# Editing a nanobody against a BlaI/MecI/CopY family regulator

The target was a BlaI/MecI/CopY family transcriptional regulator from unclassified Acutalibacter.

Target sequence: MQEYLLSKAEEKVMIFLWEQDRPLSVLEMLEAWENVGGKSWTDNYMRAIVRSLEDKGALEFHDLDHRGSRYARRFRPTFSKREYFTYLAKRSGVKVSEMVEVEAVAMAQKGDREGMQALIHELEAIIEEYRTRGEDAR

Starting nanobody, numbered sequentially along the chain: ELQLVESGGGLVQAGGSLTVSCAASGRSLSKALMGWSRQAPGKERELVAVIDHRGISLYADTVKGRFTISRDNAKNTLYLQMNSLKPEDTAMYYCAAEDEGSGELAYWGQGTQVTVSG

Co-folded model of the target and the binder:
């Protein structure tokens, strides 16, 4: 995974795109951005952000938005939200296990027994998936 | 002012190969999406292939595996190498370019005729 230095605006766009979970053109981004109560950005501003993200390798051309006789580029993220925030934690010297511990402590302090059991279940599922990937051919 | 000029069209036998070119002038298109479309007599214009500034390309299913799009940014030129040509590939071939910053293919050339006989 490449190292990424994202601006605040760039990070907001990436988070938005991860939530949309499909490739989008700039026009589709602007439409969906407005629909989820996002900031009303101009076409030119969004294009500049998308261009910067593409230059950084955070977005890539995937397919075309075809509307009648018009064709526009669609983009998708090249890495996941989980990969990005794991990268940020690593760069800052924070281990993923430390972040999990903070959450577990918070749940214990609140007496959130159901939350704790859900966390354990999720961690077990992740460990099992990772063990399976380590046993399979790459 | 941007101009797109196609060349290299002509008559070719079925199974043959042909390369068409598109020279752009008036401004650099090094960061623009570029592509080829075609229009056969009595048919609507069909997108054939596109290529972005990083070299990522997409092809219509009807030409995939037979056609190759490429670009030379230093020469501001787009190419389409057409192999295993079929009579159905007979069409006027148009070069297209994105208006930089628009995200849409907005400029079109006047076309070059490709005729596949047999």
């Amino acid at each position: 995974m490449q190292e990424y230095l994202l601006s605040k605006a760039e990070e907001k766009v990436m988070i938005f795109l991860w939530e949309q979970d499909r490739p989008l053109s700039v026009l589709e981004m602007l439409e969906a951005w407005e629909n989820v109560g996002g900031k009303s950005w101009t076409d030119n501003y969004m294009r500049a952000i998308v261009r910067s993200l593409e230059d950084k390798g955070a977005l890539e051309f995937h397919d075309l938005d075809h509307r009648g006789s018009r064709y526009a580029r669609r983009f998708r993220p090249t890495f996941s939200k989980r990969e990005y925030f794991t990268y940020l934690a690593k760069r800052s010297g924070v281990k993923v296990s430390e972040m999990v511990e903070v959450e577990a402590v918070a749940m214990a302090q609140k007496g959130d027994r159901e939350g704790m059991q859900a966390l354990i279940h999720e961690l077990e599922a992740i460990i099992e998936e990772y063990r399976t990937r380590g046993e399979d051919a790459r | 002012e941007l101009q797109l000029v196609e060349s290299g069209g002509g008559l070719v036998q079925a199974g043959g190969s042909l390369t068409v070119s598109c020279a752009a002038s008036g401004r650099s298109l090094s960061k623009a999406l570029m592509g080829w479309s075609r229009q056969a007599p009595g048919k609507e214009r069909e997108l054939v292939a596109v290529i972005d500034h990083r070299g990522i390309s997409l092809y219509a299913d009807t030409v995939k595996g037979r056609f190759t799009i490429s670009r030379d940014n230093a020469k501001n030129t787009l190419y389409l190498q057409m192999n295993s040509l079929k009579p159905e590939d007979t069409a006027m071939y148009y070069c297209a370019a994105e208006d930089e910053g628009s995200g849409e293919l907005a400029y079109w050339g006047q076309g070059t005729q490709v005729t596949v006989s047999g």

All structures and outcomes described here were predicted computationally, and none was measured.

## L33W, V50L and R54N

The variant combining L33W, V50L and R54N was a poorer predicted binder than the starting design. Originally, the binder's Leu33 and Val50 both lay against target Phe61, also reaching Arg73 and Leu64 respectively, while binder Arg54 hydrogen-bonded to the backbone of target Glu54. The variant could not be placed reliably. Larger side chains may have crowded Phe61, although no single edit could be blamed.

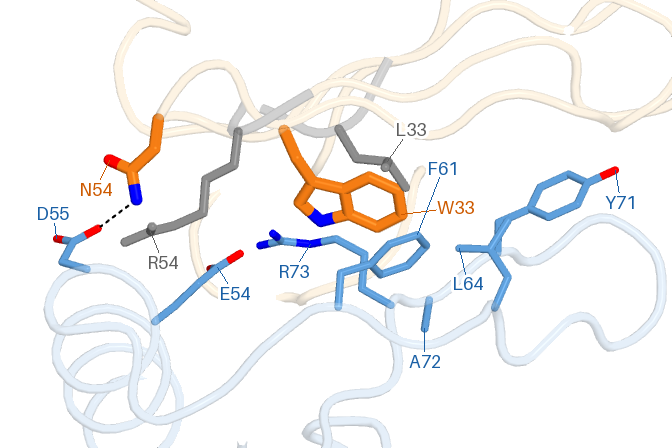
L33W and R54N near target Glu54, Phe61 and Arg73, with old side chains in gray, new ones in orange and target residues in blue. These views use one predicted model apiece and draw its polar contacts as dashes; the text counts only contacts that most of the models share.

## L58E and G101R

With L58E and G101R, the nanobody was predicted to bind more weakly than the starting design. Binder Leu58 had rested against target Phe61 and Asp63, whereas Gly101 had only grazed target Arg47 and Arg51. The new arrangement was uncertain, but each edit plausibly brought like charges together: glutamate near an aspartate, and arginine near other arginines.

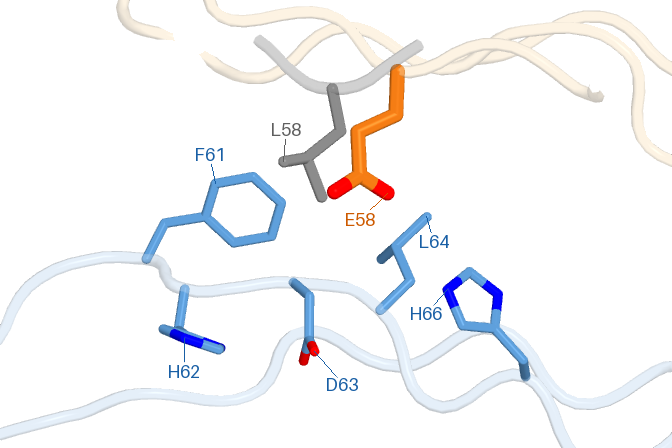
L58E beside target Phe61, His62, Asp63 and Leu64.

## D52S

D52S alone gave a poorer predicted binder. The binder's Asp52 had contacted target Phe61 while lying close to the similarly charged Glu54. A neutral serine might have relieved that repulsion, yet no dependable complex emerged. Perhaps the aspartate's packing, or its support of the CDR2 loop, mattered more.

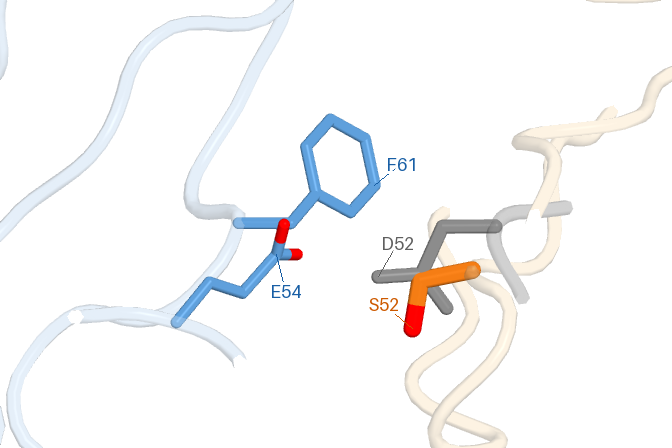
D52S with target Glu54 and Phe61.

## E98D and S102T

The variant carrying E98D and S102T was expected to be a weaker binder. In the starting CDR3, Glu98 formed a salt bridge with target Arg73, and the backbone of Ser102 hydrogen-bonded to target Arg47. The new contacts could not be established. Aspartate keeps the charge but may have been too short for the bridge, or threonine's branch may have disturbed the loop.

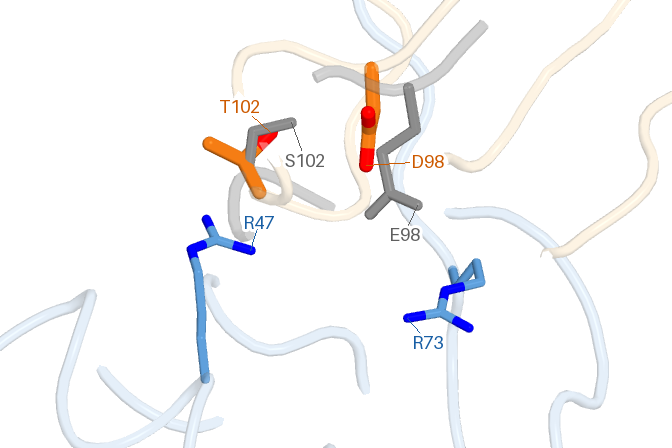
E98D and S102T near target Arg47 and Arg73.

## L58V

On its own, L58V was predicted to weaken binding. Binder Leu58 had packed against target Phe61 and Asp63, and the valine variant had no trustworthy placement. Since valine is also hydrophobic, the result suggested that this position depended on leucine's reach and shape.

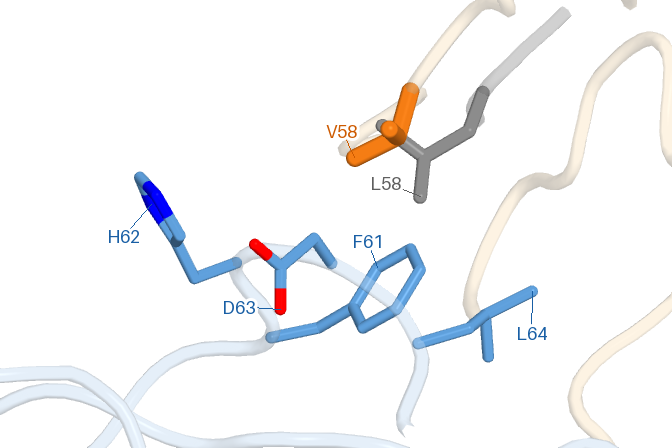
L58V alongside target Phe61, Asp63 and Leu64.

## R54M and I56Y

Together, R54M and I56Y made a poorer predicted binder. They replaced the binder's Arg54, which had bonded to the backbone of target Glu54, and its Ile56, which had touched target Phe61. The resulting geometry was unresolved. Methionine cannot donate arginine's side-chain hydrogen bonds, and tyrosine may have fitted poorly beside Phe61, so either edit could have contributed.

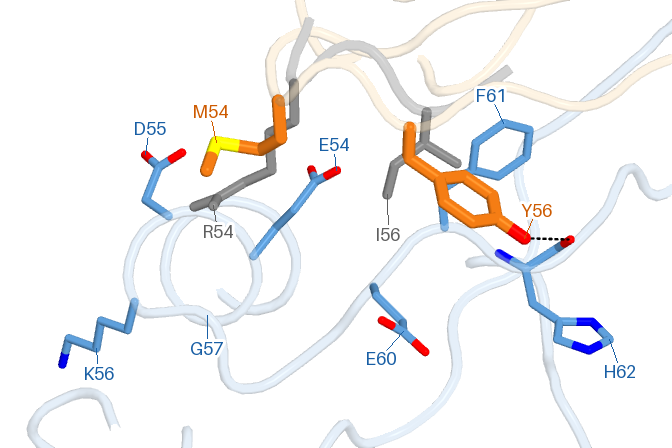
R54M and I56Y near target Glu54, Glu60 and Phe61.

## V50S, R54P and I56L

The variant with V50S, R54P and I56L was predicted to bind far more weakly than the starting design. The binder's Val50 and Ile56 had helped enclose target Phe61, with Arg54 bonding to the target backbone nearby. No convincing binding mode remained. Serine probably reduced the hydrophobic cover, and proline may have distorted CDR2 by restricting its backbone.

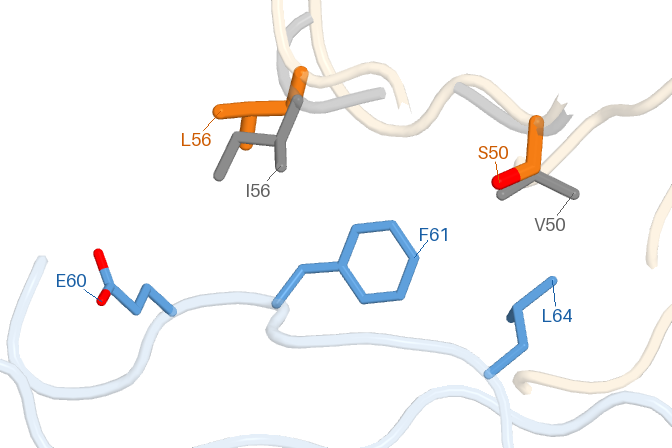
V50S and I56L with target Glu60, Phe61 and Leu64.

## K31R and E100R

K31R with E100R produced a better predicted binder, which became the best design so far. Binder Lys31 had scarcely reached target Arg51, but Arg31 formed a salt bridge with target Asp55. Binder Glu100 gave up its bridge to Arg51, and the incoming arginine only brushed target Arg47 and Arg51. Elsewhere, binder Glu104 shifted from target Ala72 to Arg70, and binder Gly103 lost its backbone bond to target Arg73. The new bridge may have outweighed these losses, though neither edit was tested alone. Both were carried forward.

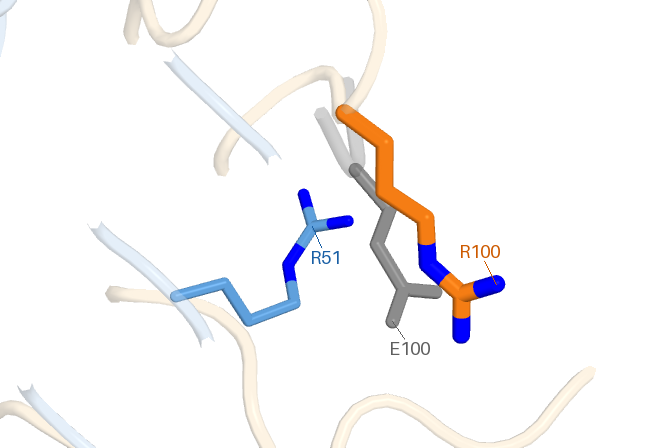
E100R beside target Arg51.

## S28T, I56K and G101D

Adding S28T, I56K and G101D gave a variant predicted to bind more tightly, and all three edits were kept. Binder position 28 made no lasting contact before or after. Lys56 preserved isoleucine's packing against target Phe61, presumably through its hydrocarbon stem, although its charge lay near target Arg76. Binder Gly101, whose backbone had by then bonded to target Arg47, became an aspartate in only marginal contact with target Asn44 and Arg47. These contacts did not explain the gain.

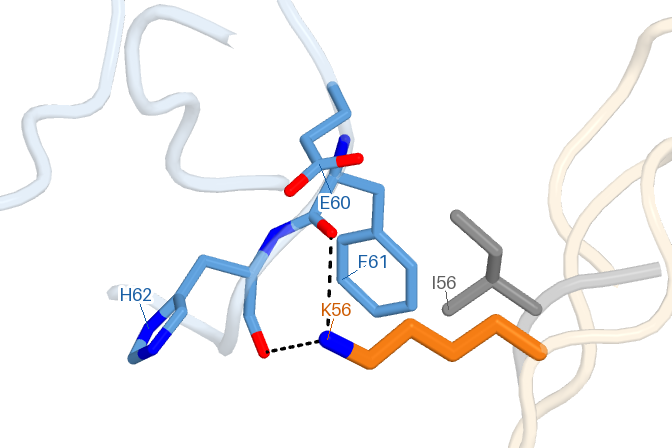
I56K next to target Glu60, Phe61 and His62.

## R31L and L105Y

The R31L and L105Y variant was expected to be a weaker binder than the best design so far. Binder Leu31 lost the salt bridge to target Asp55 and found no stable partner. Binder Tyr105 still lay against target Tyr71, but without the backbone hydrogen bond that leucine had made. Binder Arg100 gained a bridge to target Glu54 and a bond to the backbone of target Arg51, apparently too little compensation.

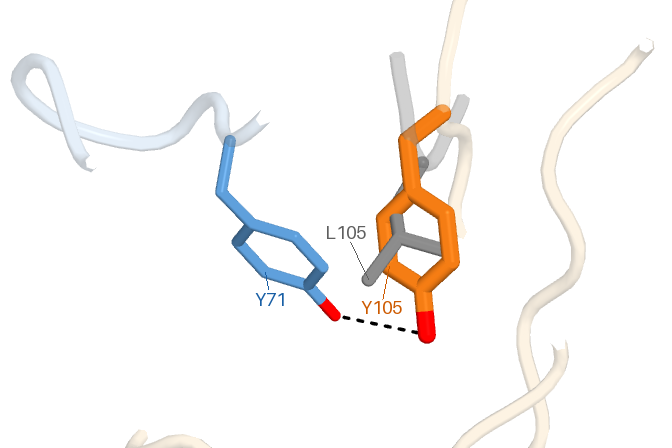
L105Y with target Tyr71.

## R31Y, D52I and G103V

Combining R31Y, D52I and G103V yielded a much poorer predicted binder. Beforehand, the binder's Arg31 paired with target Asp55, its Asp52 touched target Phe61, and its Gly103 lay loosely beside target Arg47 and the strand from Tyr71 to Arg73. The variant's position was too uncertain to interpret. Losing the positive charge at position 31 was one plausible cause, and the branched side chains at 52 and 103 may also have strained their loops.

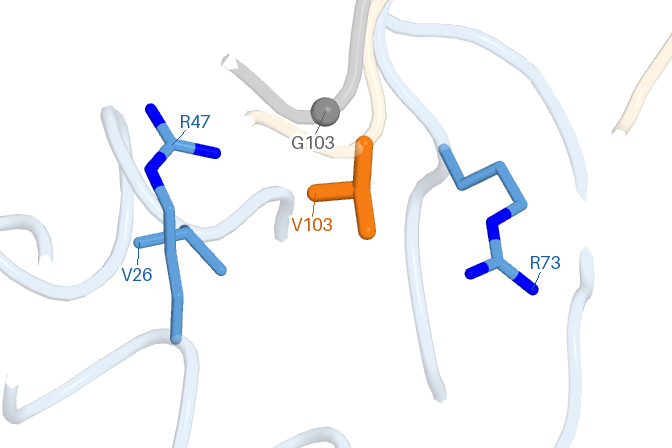
G103V near target Val26, Arg47 and Arg73.

## L58E and R100E

With L58E and R100E, binding was predicted to be far weaker. Binder Leu58 had contacted target Phe61 and Asp63, while binder Arg100 sat near the like charge of target Arg51. Restoring Glu100 might have recovered the original salt bridge, but no credible complex was obtained. Both variants containing L58E fared badly, consistent with repulsion from Asp63, although neither isolated that edit.

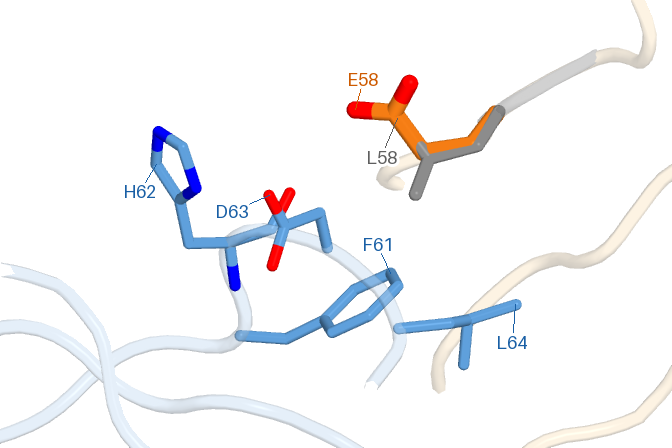
L58E with the target segment from Phe61 to Leu64.

## M34L and H53N

M34L and H53N left predicted binding essentially unchanged and were not retained. Binder position 34 had no persistent target contact with either side chain, and Asn53, like the histidine before it, only skimmed target Glu54. Such peripheral roles probably explained the tolerance.

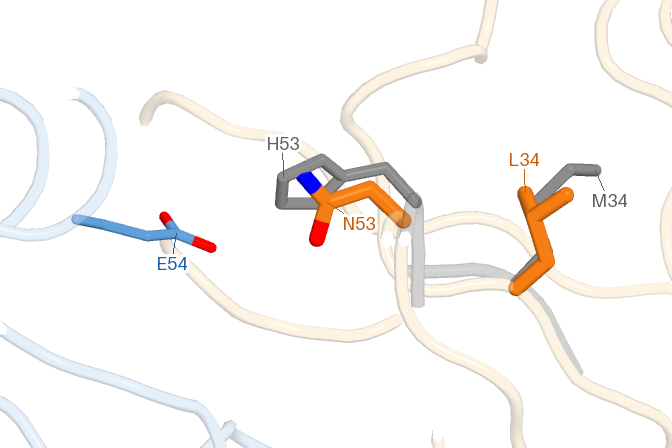
M34L and H53N, shown with target Glu54.

## V50I, K56D and G103K

The variant bearing V50I, K56D and G103K was expected to be a much weaker binder. The binder's Val50 and Lys56 had both packed against target Phe61, and Gly103 had made only glancing contacts. No reliable structure showed what replaced them. Lysine at 103 may have been repelled by target Arg47 and Arg73, while the other edits may have spoiled the fit around Phe61, despite aspartate's possible attraction to target Arg76.

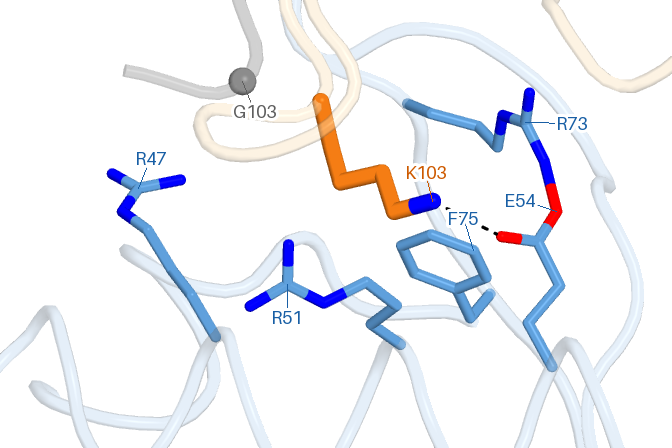
G103K among target Arg47, Arg51, Arg73 and Phe75.

## G103F

G103F alone made a better predicted binder than the best design so far and was kept. Where glycine had hardly engaged the target, Phe103 packed against the target's Val50, Arg51, Arg73 and Phe75 and restored the backbone hydrogen bond with Arg73. Binder Arg31 gained a salt bridge to target Glu54, a bond to that residue's backbone, and a bond from its own backbone to target Arg73. Binder Arg100 no longer lay close to target Arg51.

The ring appeared to fill a hollow lined by hydrophobic residues and arginine stems. Valine and lysine may have suited it less well, but both had been tried only alongside other edits.

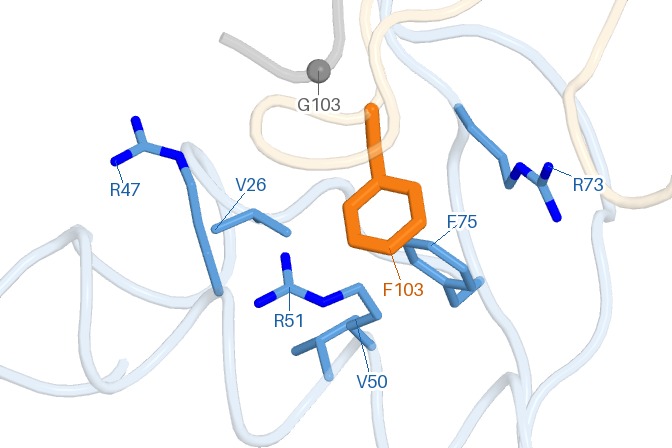
G103F among target Val50, Arg51, Arg73 and Phe75.

## S28T, K31R, I56K, E100R, G101D and G103F together

The best design overall carried these six edits. It had a confidently modelled interface and was predicted to bind far more tightly than the starting nanobody.

Final sequence: ELQLVESGGGLVQAGGSLTVSCAASGRTLSRALMGWSRQAPGKERELVAVIDHRGKSLYADTVKGRFTISRDNAKNTLYLQMNSLKPEDTAMYYCAAEDRDSFELAYWGQGTQVTVSG

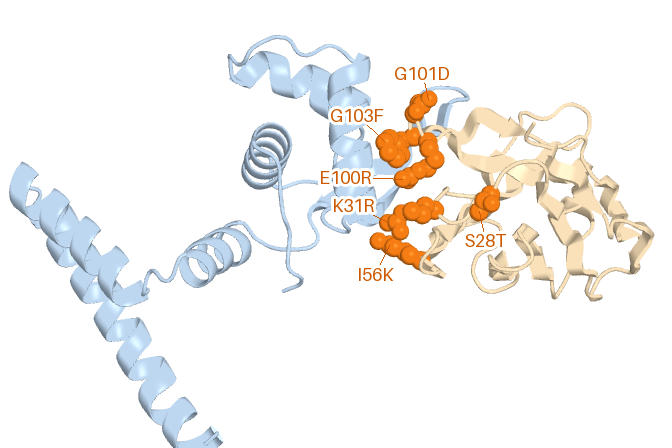
The whole final complex, with the target in pale blue, the binder in pale orange and side chains that differ from the start as orange spheres.

The predictions favored a close fit around target Phe61, supplied by the binder's Leu33, Val50, Asp52, Lys56 and Leu58. Single edits supported keeping aspartate at 52 and leucine at 58, while position 56 packed with either isoleucine or lysine. In CDR3, they favored an aromatic ring at 103 and backbone pairing of Phe103 and Leu105 with target Arg73 and Tyr71, respectively. Framework Leu47 also rested against that tyrosine.

Around this packing, the final model favored complementary charges. The binder's Arg31 and Arg100 bridged to target Glu54 and Asp55, and its Arg54 to target Glu60. Its acidic Glu98, Asp101 and Glu104 paired with target Arg73, Arg51 and Arg70, respectively.

The clearest changes to avoid were shortening binder residue 52 to serine or 58 to valine. Less certainly, because the edits came in groups, the predictions disfavored altering Leu33, Val50 or Arg54, removing the positive charge at 31, shortening Glu98, placing an acid at 56 or 58, or putting lysine at 103 among the target's arginines.